Nanobody design against ribosomal protein bL17

The target was bL17, a protein of the large subunit of the bacterial ribosome. Its site combined a helical surface with neighboring strands and a loop. All structures and outcomes here were predicted by computation, and none rests on a binding measurement.

Target sequence: MPRPRKGKRLGGSASHQKAILSNLTEALIWDEQITTTLTKAKVLRPYAEKIITKARRGDLHSRRLVLRHLSDLEVITKLFDEIAPRYKERPGGYTRIVKLGPRRGDNAEMAMIELV

Starting nanobody: DVQLVESGGGLVQPGGSLRLSCAASGRDFSDDAMGWFRQAPGKEREFVVAIKDDVITKDAVSLEGRFTISRDNAKNTVYLQINSLRPEDTAVYYCASSLRRGFAKLNRENAYDYWGQGTLVTVSS

A model of the two together, with the target as the first chain:
Amino acid sequence: MPRPRKGKRLGGSASHQKAILSNLTEALIWDEQITTTLTKAKVLRPYAEKIITKARRGDLHSRRLVLRHLSDLEVITKLFDEIAPRYKERPGGYTRIVKLGPRRGDNAEMAMIELV
Amino acid sequence: DVQLVESGGGLVQPGGSLRLSCAASGRDFSDDAMGWFRQAPGKEREFVVAIKDDVITKDAVSLEGRFTISRDNAKNTVYLQINSLRPEDTAVYYCASSLRRGFAKLNRENAYDYWGQGTLVTVSS
Repeated sequence: MPRPRKGKRLGGSASHQKAILSNLTEALIWDEQITTTLTKAKVLRPYAEKIITKARRGDLHSRRLVLRHLSDLEVITKLFDEIAPRYKERPGGYTRIVKLGPRRGDNAEMAMIELV
Repeated sequence: DVQLVESGGGLVQPGGSLRLSCAASGRDFSDDAMGWFRQAPGKEREFVVAIKDDVITKDAVSLEGRFTISRDNAKNTVYLQINSLRPEDTAVYYCASSLRRGFAKLNRENAYDYWGQGTLVTVSS
């Protein structure tokens, strides 16, 4: 039985939360800018930045570590060949969140998250 | 009998605004990714914006935030609000839907399973 995590959850089981974060990370790497709820952006930021930090090493071991989180090979290739090299001299802070205010309808707080 | 029907196109002045609609029918589209593409005369069709659940992806650099997607699942309808219209926005605008489960690569035409017929937007010069 998995122990509950402290902190923000996106819903459902731990494997469902990981699937959502995995999918969001792939979208962020591919599009370099996405808009979603502020809650999702805040949970996504540390998850995605940890993956980018792993990718900065660029070796086979780091690819194996990233494959535990991401499955789209084109996205992983972009991460290692294009995205991570940008941050070679930057030990963190690869993303920026901009609050966009509530959307119409349900007034959910929206945010843009982007690679810097 | 899945069908997507765009409407709301027309002739507008530069600096104006339009709201395009995409009415979906044949089943519930709430779980689909929905995207807007456009094709200017003599050019390849290009991605504008997509939404799946509460995640939006767009071509932010070339469109400068002038395009806003929204959806109303109760009406099975997706909207594209276009502000600050420019002559280069003149194009046929297409709605498309995707059965994909993830959020990545929705900027690719081959991500989409169903397409509407398009609605023409003309921005006068």

Residues are numbered sequentially along each chain, not by an antibody scheme. The binder met the target through its CDR2 and CDR3 loops, and the starting sequence served as the first working design.

The first design changed lysine 105 to arginine in CDR3. The lysine lay against target Trp30 and formed salt bridges with Asp72 and Glu74. For predicted binding, the swap was harmful. Arginine kept the same contacts, so they did not explain the loss.

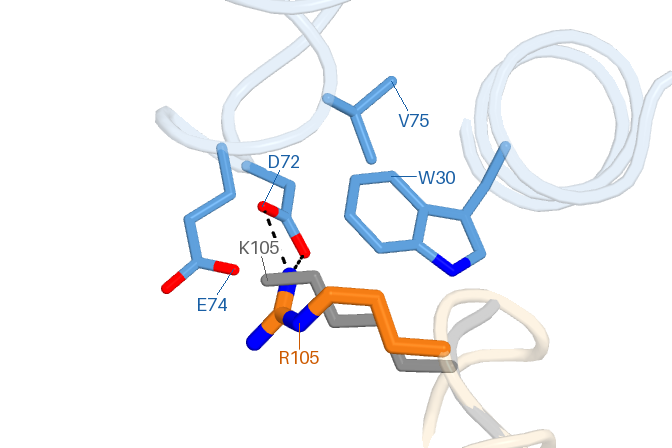
Lysine 105 to arginine near target Trp30, Asp72 and Glu74, with the old side chain gray, the new one orange and the target's residues blue. Only one of the repeated predictions is pictured each time, with dashes for its possible hydrogen bonds; a bond that most other predictions lack is treated as absent in the text.

Aspartate 54 to valine was combined with arginine 108 to tryptophan. The aspartate, in CDR2, contacted target Thr36 and Thr37 and paired with Lys40; the arginine, in CDR3, touched Trp30 and paired with Glu74. This binder was predicted to stick far worse than the working design. It had no reliable pose, possibly because both swaps removed complementary charges.

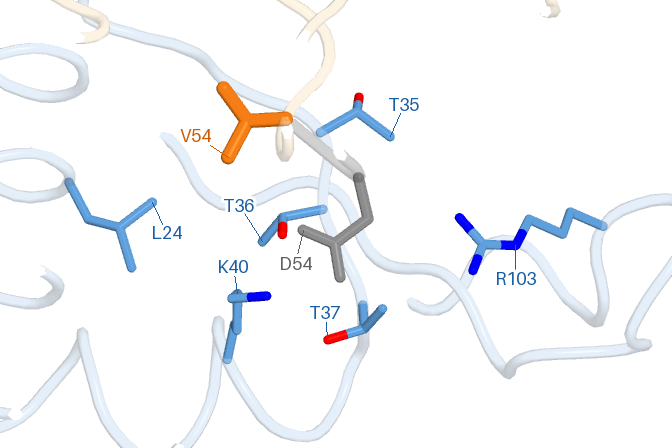
Aspartate 54 to valine, overlaid on the earlier pose, near target Thr36, Thr37 and Lys40.

Phenylalanine 103 to tyrosine altered a CDR3 ring resting on target Asn23 and Leu24. The expected effect on affinity was beneficial, and this became the working design. Tyrosine kept both neighbors. Its hydroxyl may have suited the partly polar surroundings, although no new hydrogen bond appeared.

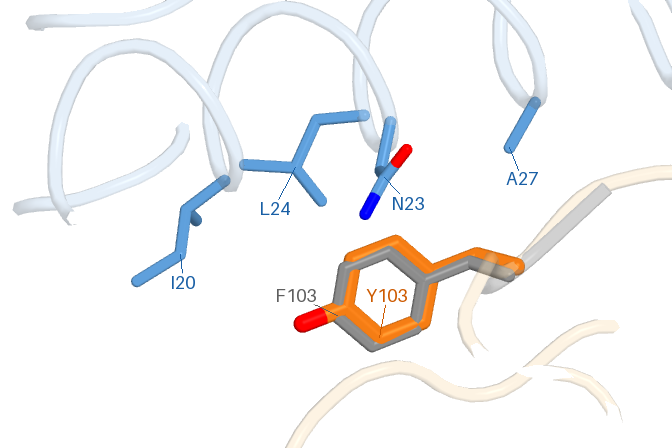
Phenylalanine 103 to tyrosine beside target Asn23 and Leu24.

Isoleucine 56 to asparagine came with lysine 105 to phenylalanine. The isoleucine, in CDR2, lay on target Thr35 and bonded to it backbone to backbone, while the lysine paired with Asp72 and Glu74. For modelled binding, the pair was very harmful. No dependable pose emerged. Lost nonpolar packing, lost charge or both could have been responsible.

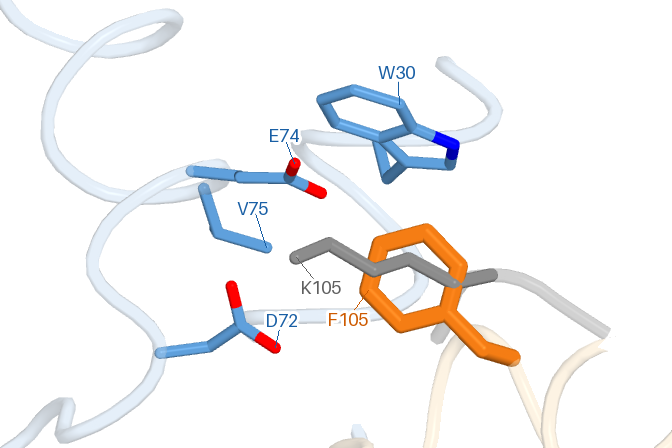
Lysine 105 to phenylalanine near target Trp30, Asp72 and Glu74.

Tyrosine 103 to arginine replaced the ring lying on target Asn23 and Leu24. The resulting binder was expected to hold far less well than the working design. It could not be placed with confidence. A flexible, charged chain was probably a poor substitute for a broad ring against leucine.

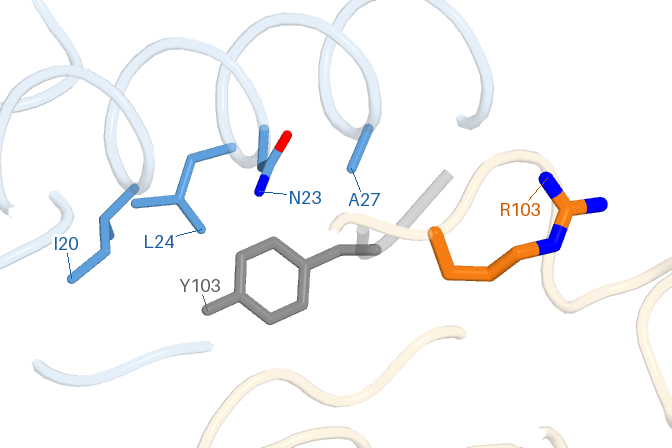
Tyrosine 103 to arginine, overlaid on the earlier pose, near target Asn23 and Leu24.

The next design joined threonine 57 to isoleucine in CDR2 with alanine 111 to serine in CDR3. The threonine touched target Asp31, and the alanine had no lasting contact. The predicted effect on affinity was favorable, and both swaps entered the working design. Ile57 reached Ile34 as well as Asp31, Ser111 stayed off the target, and binder Ala104 left Ala27. Nonpolar packing between the isoleucines was a plausible cause, but neither swap was tried alone.

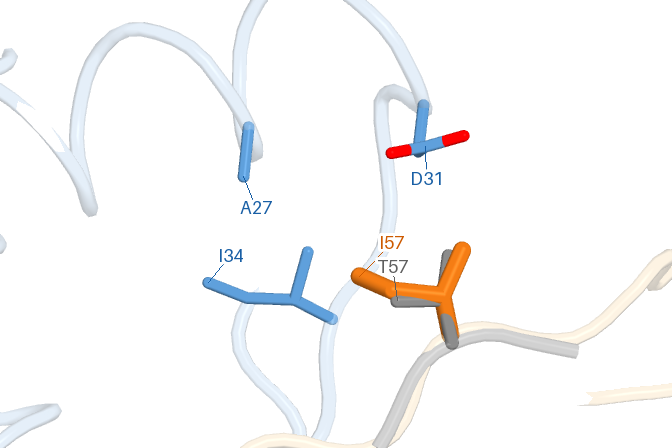
Threonine 57 to isoleucine near target Asp31 and Ile34.

Arginine 108 to proline replaced a side chain that leaned on target Trp30 and paired with Glu74. For computed binding, the swap was harmful. Proline made no stable contact, and binder Asn107 lost its hydrogen bond to Trp30, though Ala104 regained Ala27. The missing charge and reach probably mattered.

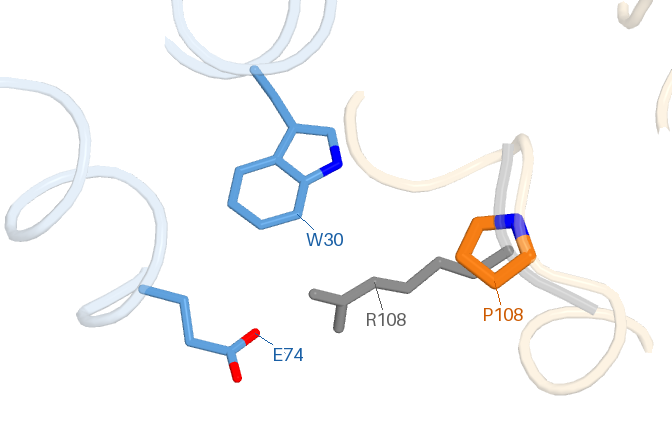
Arginine 108 to proline near target Trp30 and Glu74.

Glycine 102 to glutamine added a side chain where CDR3 only grazed target Asn23. This binder was predicted to stick better than the working design, and took its place. Glutamine itself still only brushed Asn23, but binder Arg101 and Tyr103 gained backbone hydrogen bonds to that residue, and Ala104 met Trp30. Replacing flexible glycine may have settled the loop into a better shape.

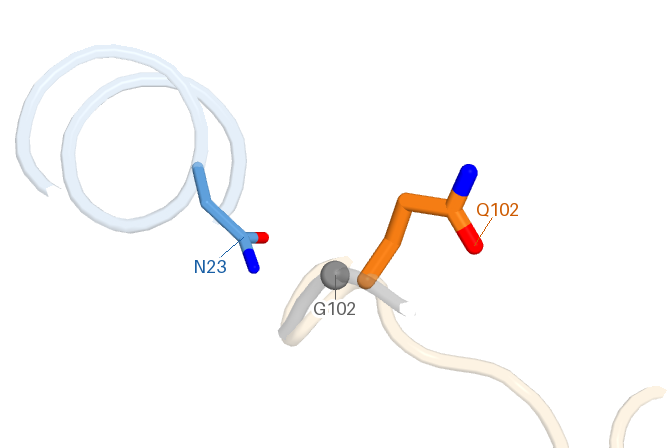
Glycine 102 to glutamine beside target Asn23.

Arginine 101 to asparagine changed a CDR3 residue with a backbone hydrogen bond to target Asn23. The modelled effect on affinity was detrimental. That bond survived, but binder Ala104 lost Trp30, which suggested an indirect effect on the loop's position.

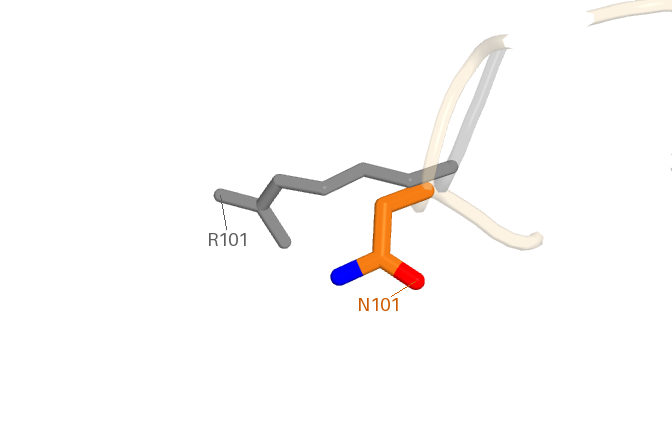
Arginine 101 to asparagine in the binder.

Valine 55 to leucine enlarged a CDR2 residue that by then only skimmed target Leu24, Thr35 and Thr36. For predicted binding, the swap was inconsequential, and it was not kept. Leucine packed against Leu24 and Ile34, and binder Asp54 gained a salt bridge with target Arg103. However, hydrogen bonds from binder Asp54 to Thr36 and from Arg101 to Asn23 were lost, along with Ala104's contact with Trp30. Gains and losses apparently canceled.

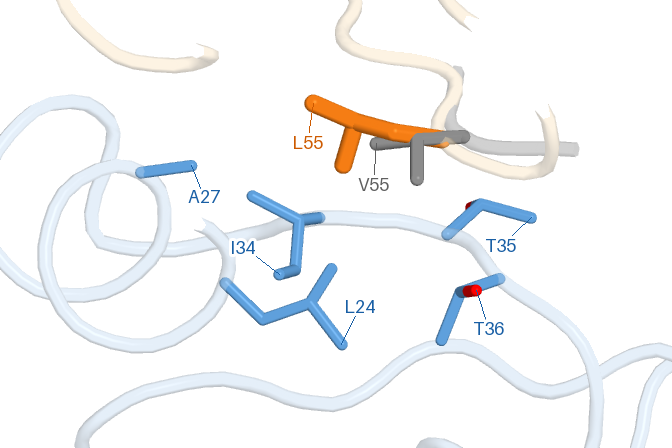
Valine 55 to leucine near target Leu24, Ile34, Thr35 and Thr36.

Isoleucine 56 to leucine was paired with glutamine 102 to tyrosine. The old residues had lain on target Thr35 and grazed Asn23, respectively. This binder was expected to stick much more weakly than the working design. Leu56 kept the Thr35 contacts, Tyr102 packed against Asn23, and some packing was added elsewhere, but binder Arg101 lost its bond to Asn23 and Ala104 left Trp30. CDR3 may have shifted, though neither swap could be singled out.

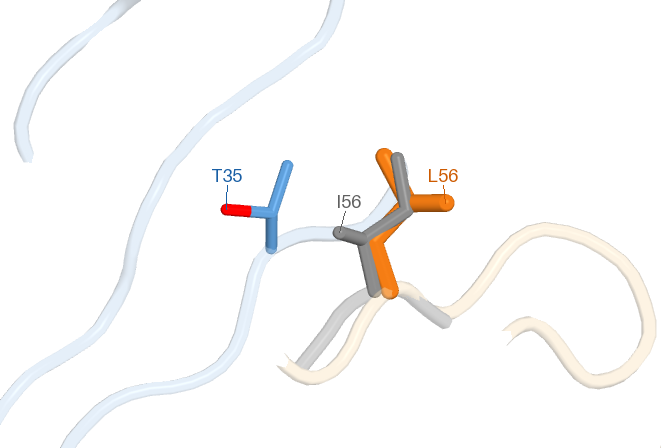
Isoleucine 56 to leucine beside target Thr35.

Tyrosine 103 to histidine changed the ring that covered target Asn23 and Leu24 and now also had a backbone bond to Asn23. The computed effect on affinity was unfavorable. Histidine kept these contacts and added a hydrogen bond to Asn23. Binder Val55 touched Ile34 in place of Ile57, and Ala104 lost Trp30. A smaller, more polar ring probably filled the spot less well.

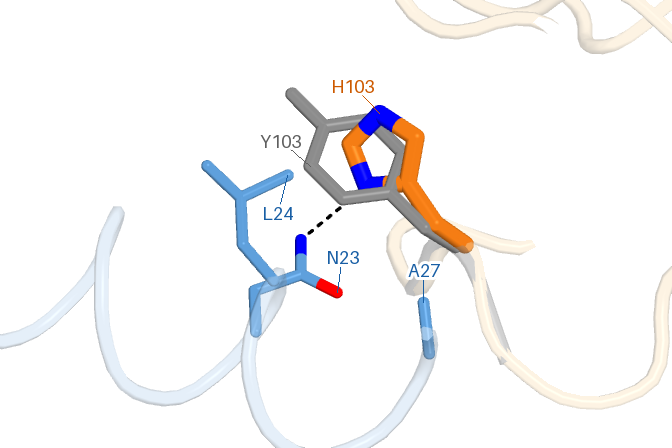
Tyrosine 103 to histidine near target Asn23 and Leu24.

Valine 55 to alanine trimmed the side chain in light contact with target Leu24, Thr35 and Thr36. For modelled binding, the swap was very harmful. Alanine grazed the same residues, but binder Ile57 left Ile34, and Arg101 and Tyr103 lost their backbone bonds to Asn23. Since leucine had been tolerated, some bulk here seemed necessary to support both loops.

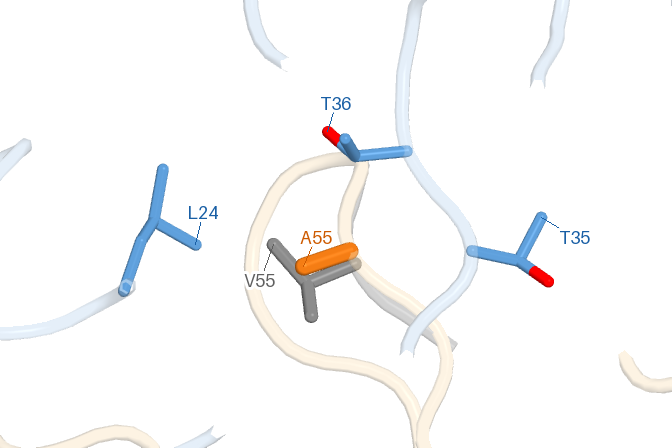
Valine 55 to alanine near target Leu24, Thr35 and Thr36.

Leucine 99 to arginine altered a CDR3 position with no persistent target contact. This binder was predicted to stick about as well as the working design, which stayed unchanged. Arginine also stayed clear of the target, which probably explained the indifference.

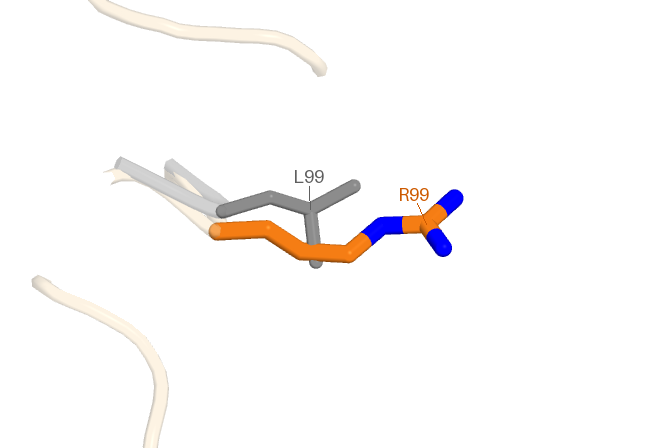
Leucine 99 to arginine in the binder.

Aspartate 54 to leucine went with isoleucine 56 to serine. The aspartate hydrogen-bonded to target Thr36, touched Thr37 and paired with Lys40, while the isoleucine lay on Thr35. The expected effect on affinity was strongly detrimental. Leu54 touched target Thr37 and Arg103 but made none of the polar bonds, and Ser56 kept only the backbone bond to Thr35. Binder Ile57 and Ala104 also lost Ile34 and Trp30, respectively. Either swap could have loosened CDR2.

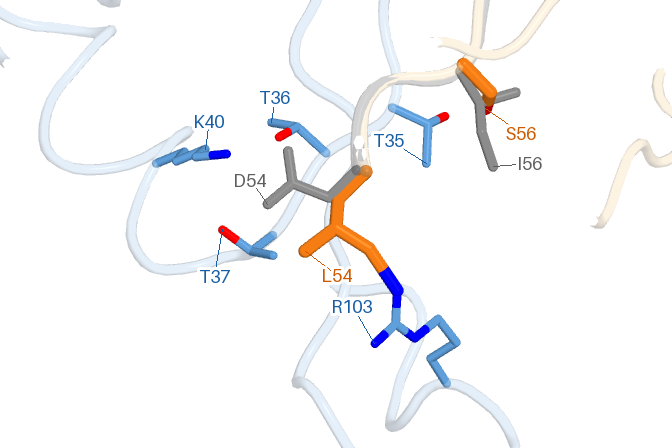
Aspartate 54 to leucine and isoleucine 56 to serine near target Thr35, Thr36, Thr37 and Lys40.

Lysine 105 to proline replaced the residue spanning target Trp30, Asp72 and Glu74. For predicted binding, the swap was severely harmful. No trustworthy pose remained. Proline removed the positive charge and may also have bent the loop.

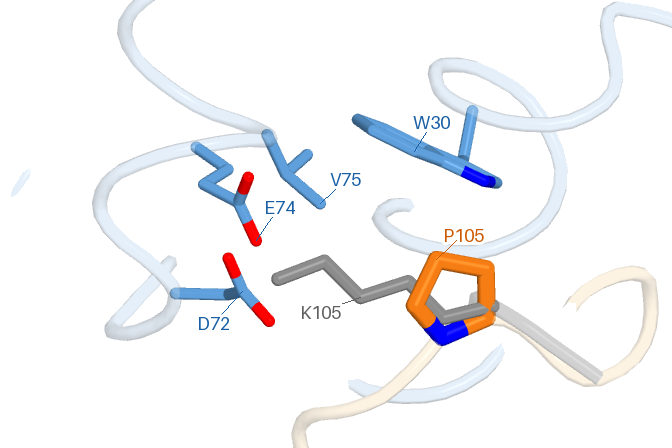
Lysine 105 to proline, overlaid on the earlier pose, near target Trp30, Asp72 and Glu74.

Arginine 100 to asparagine shortened a CDR3 residue that only just reached target Asp72. This binder was predicted to hold far worse than the working design. Asparagine had no consistent contact. Binder Val55 and Ala104 gained some packing, but the backbone bonds to Asn23 and Ala104's contact with Trp30 disappeared. The arginine may have positioned the loop or supplied attraction toward Asp72.

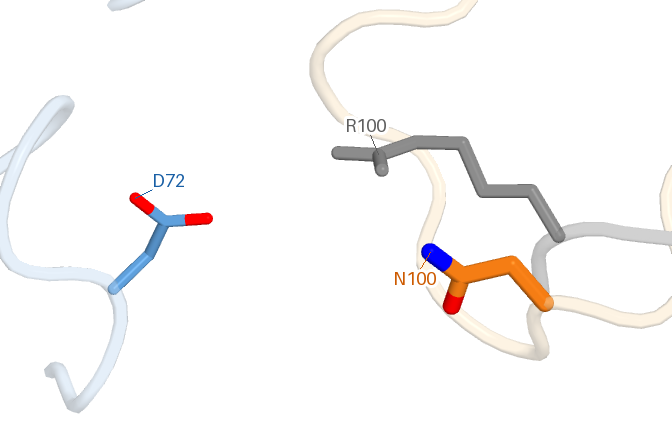
Arginine 100 to asparagine near target Asp72.

The best design overall carried threonine 57 to isoleucine, glycine 102 to glutamine, phenylalanine 103 to tyrosine and alanine 111 to serine. It was predicted to bind far better than the start, with a confidently modelled interface.

Final nanobody: DVQLVESGGGLVQPGGSLRLSCAASGRDFSDDAMGWFRQAPGKEREFVVAIKDDVIIKDAVSLEGRFTISRDNAKNTVYLQINSLRPEDTAVYYCASSLRRQYAKLNRENSYDYWGQGTLVTVSS

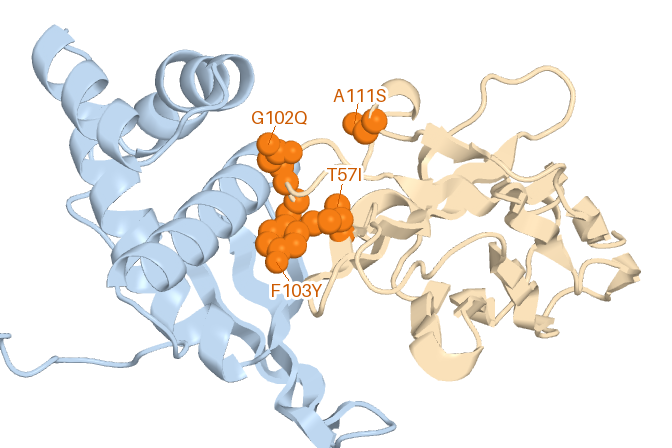
The final complex, with the target pale blue, the binder pale orange and side chains differing from the start as orange spheres.

In CDR2, the predictions favored Asp54 against target Thr36 and Lys40, a nonpolar residue at least valine's size at 55, and isoleucines at 56 and 57 against Thr35 and Ile34. The evidence for 54, 56 and 57 came only from paired swaps. In CDR3, they favored a large aromatic ring at 103, preferably tyrosine, over target Asn23 and Leu24. Lys105 and Arg108 supplied positive charge for the acidic patch beside target Trp30, which binder Ala104 and Asn107 also contacted. Arg100, Arg101 and Gln102 appeared to support the loop's fit at Asn23 and Trp30.

The predictions disfavored removing these charges, putting proline at 105 or 108, shrinking 55, and even exchanging Lys105 for arginine. An added contact was no guarantee of better predicted binding when the loops lost their hold elsewhere.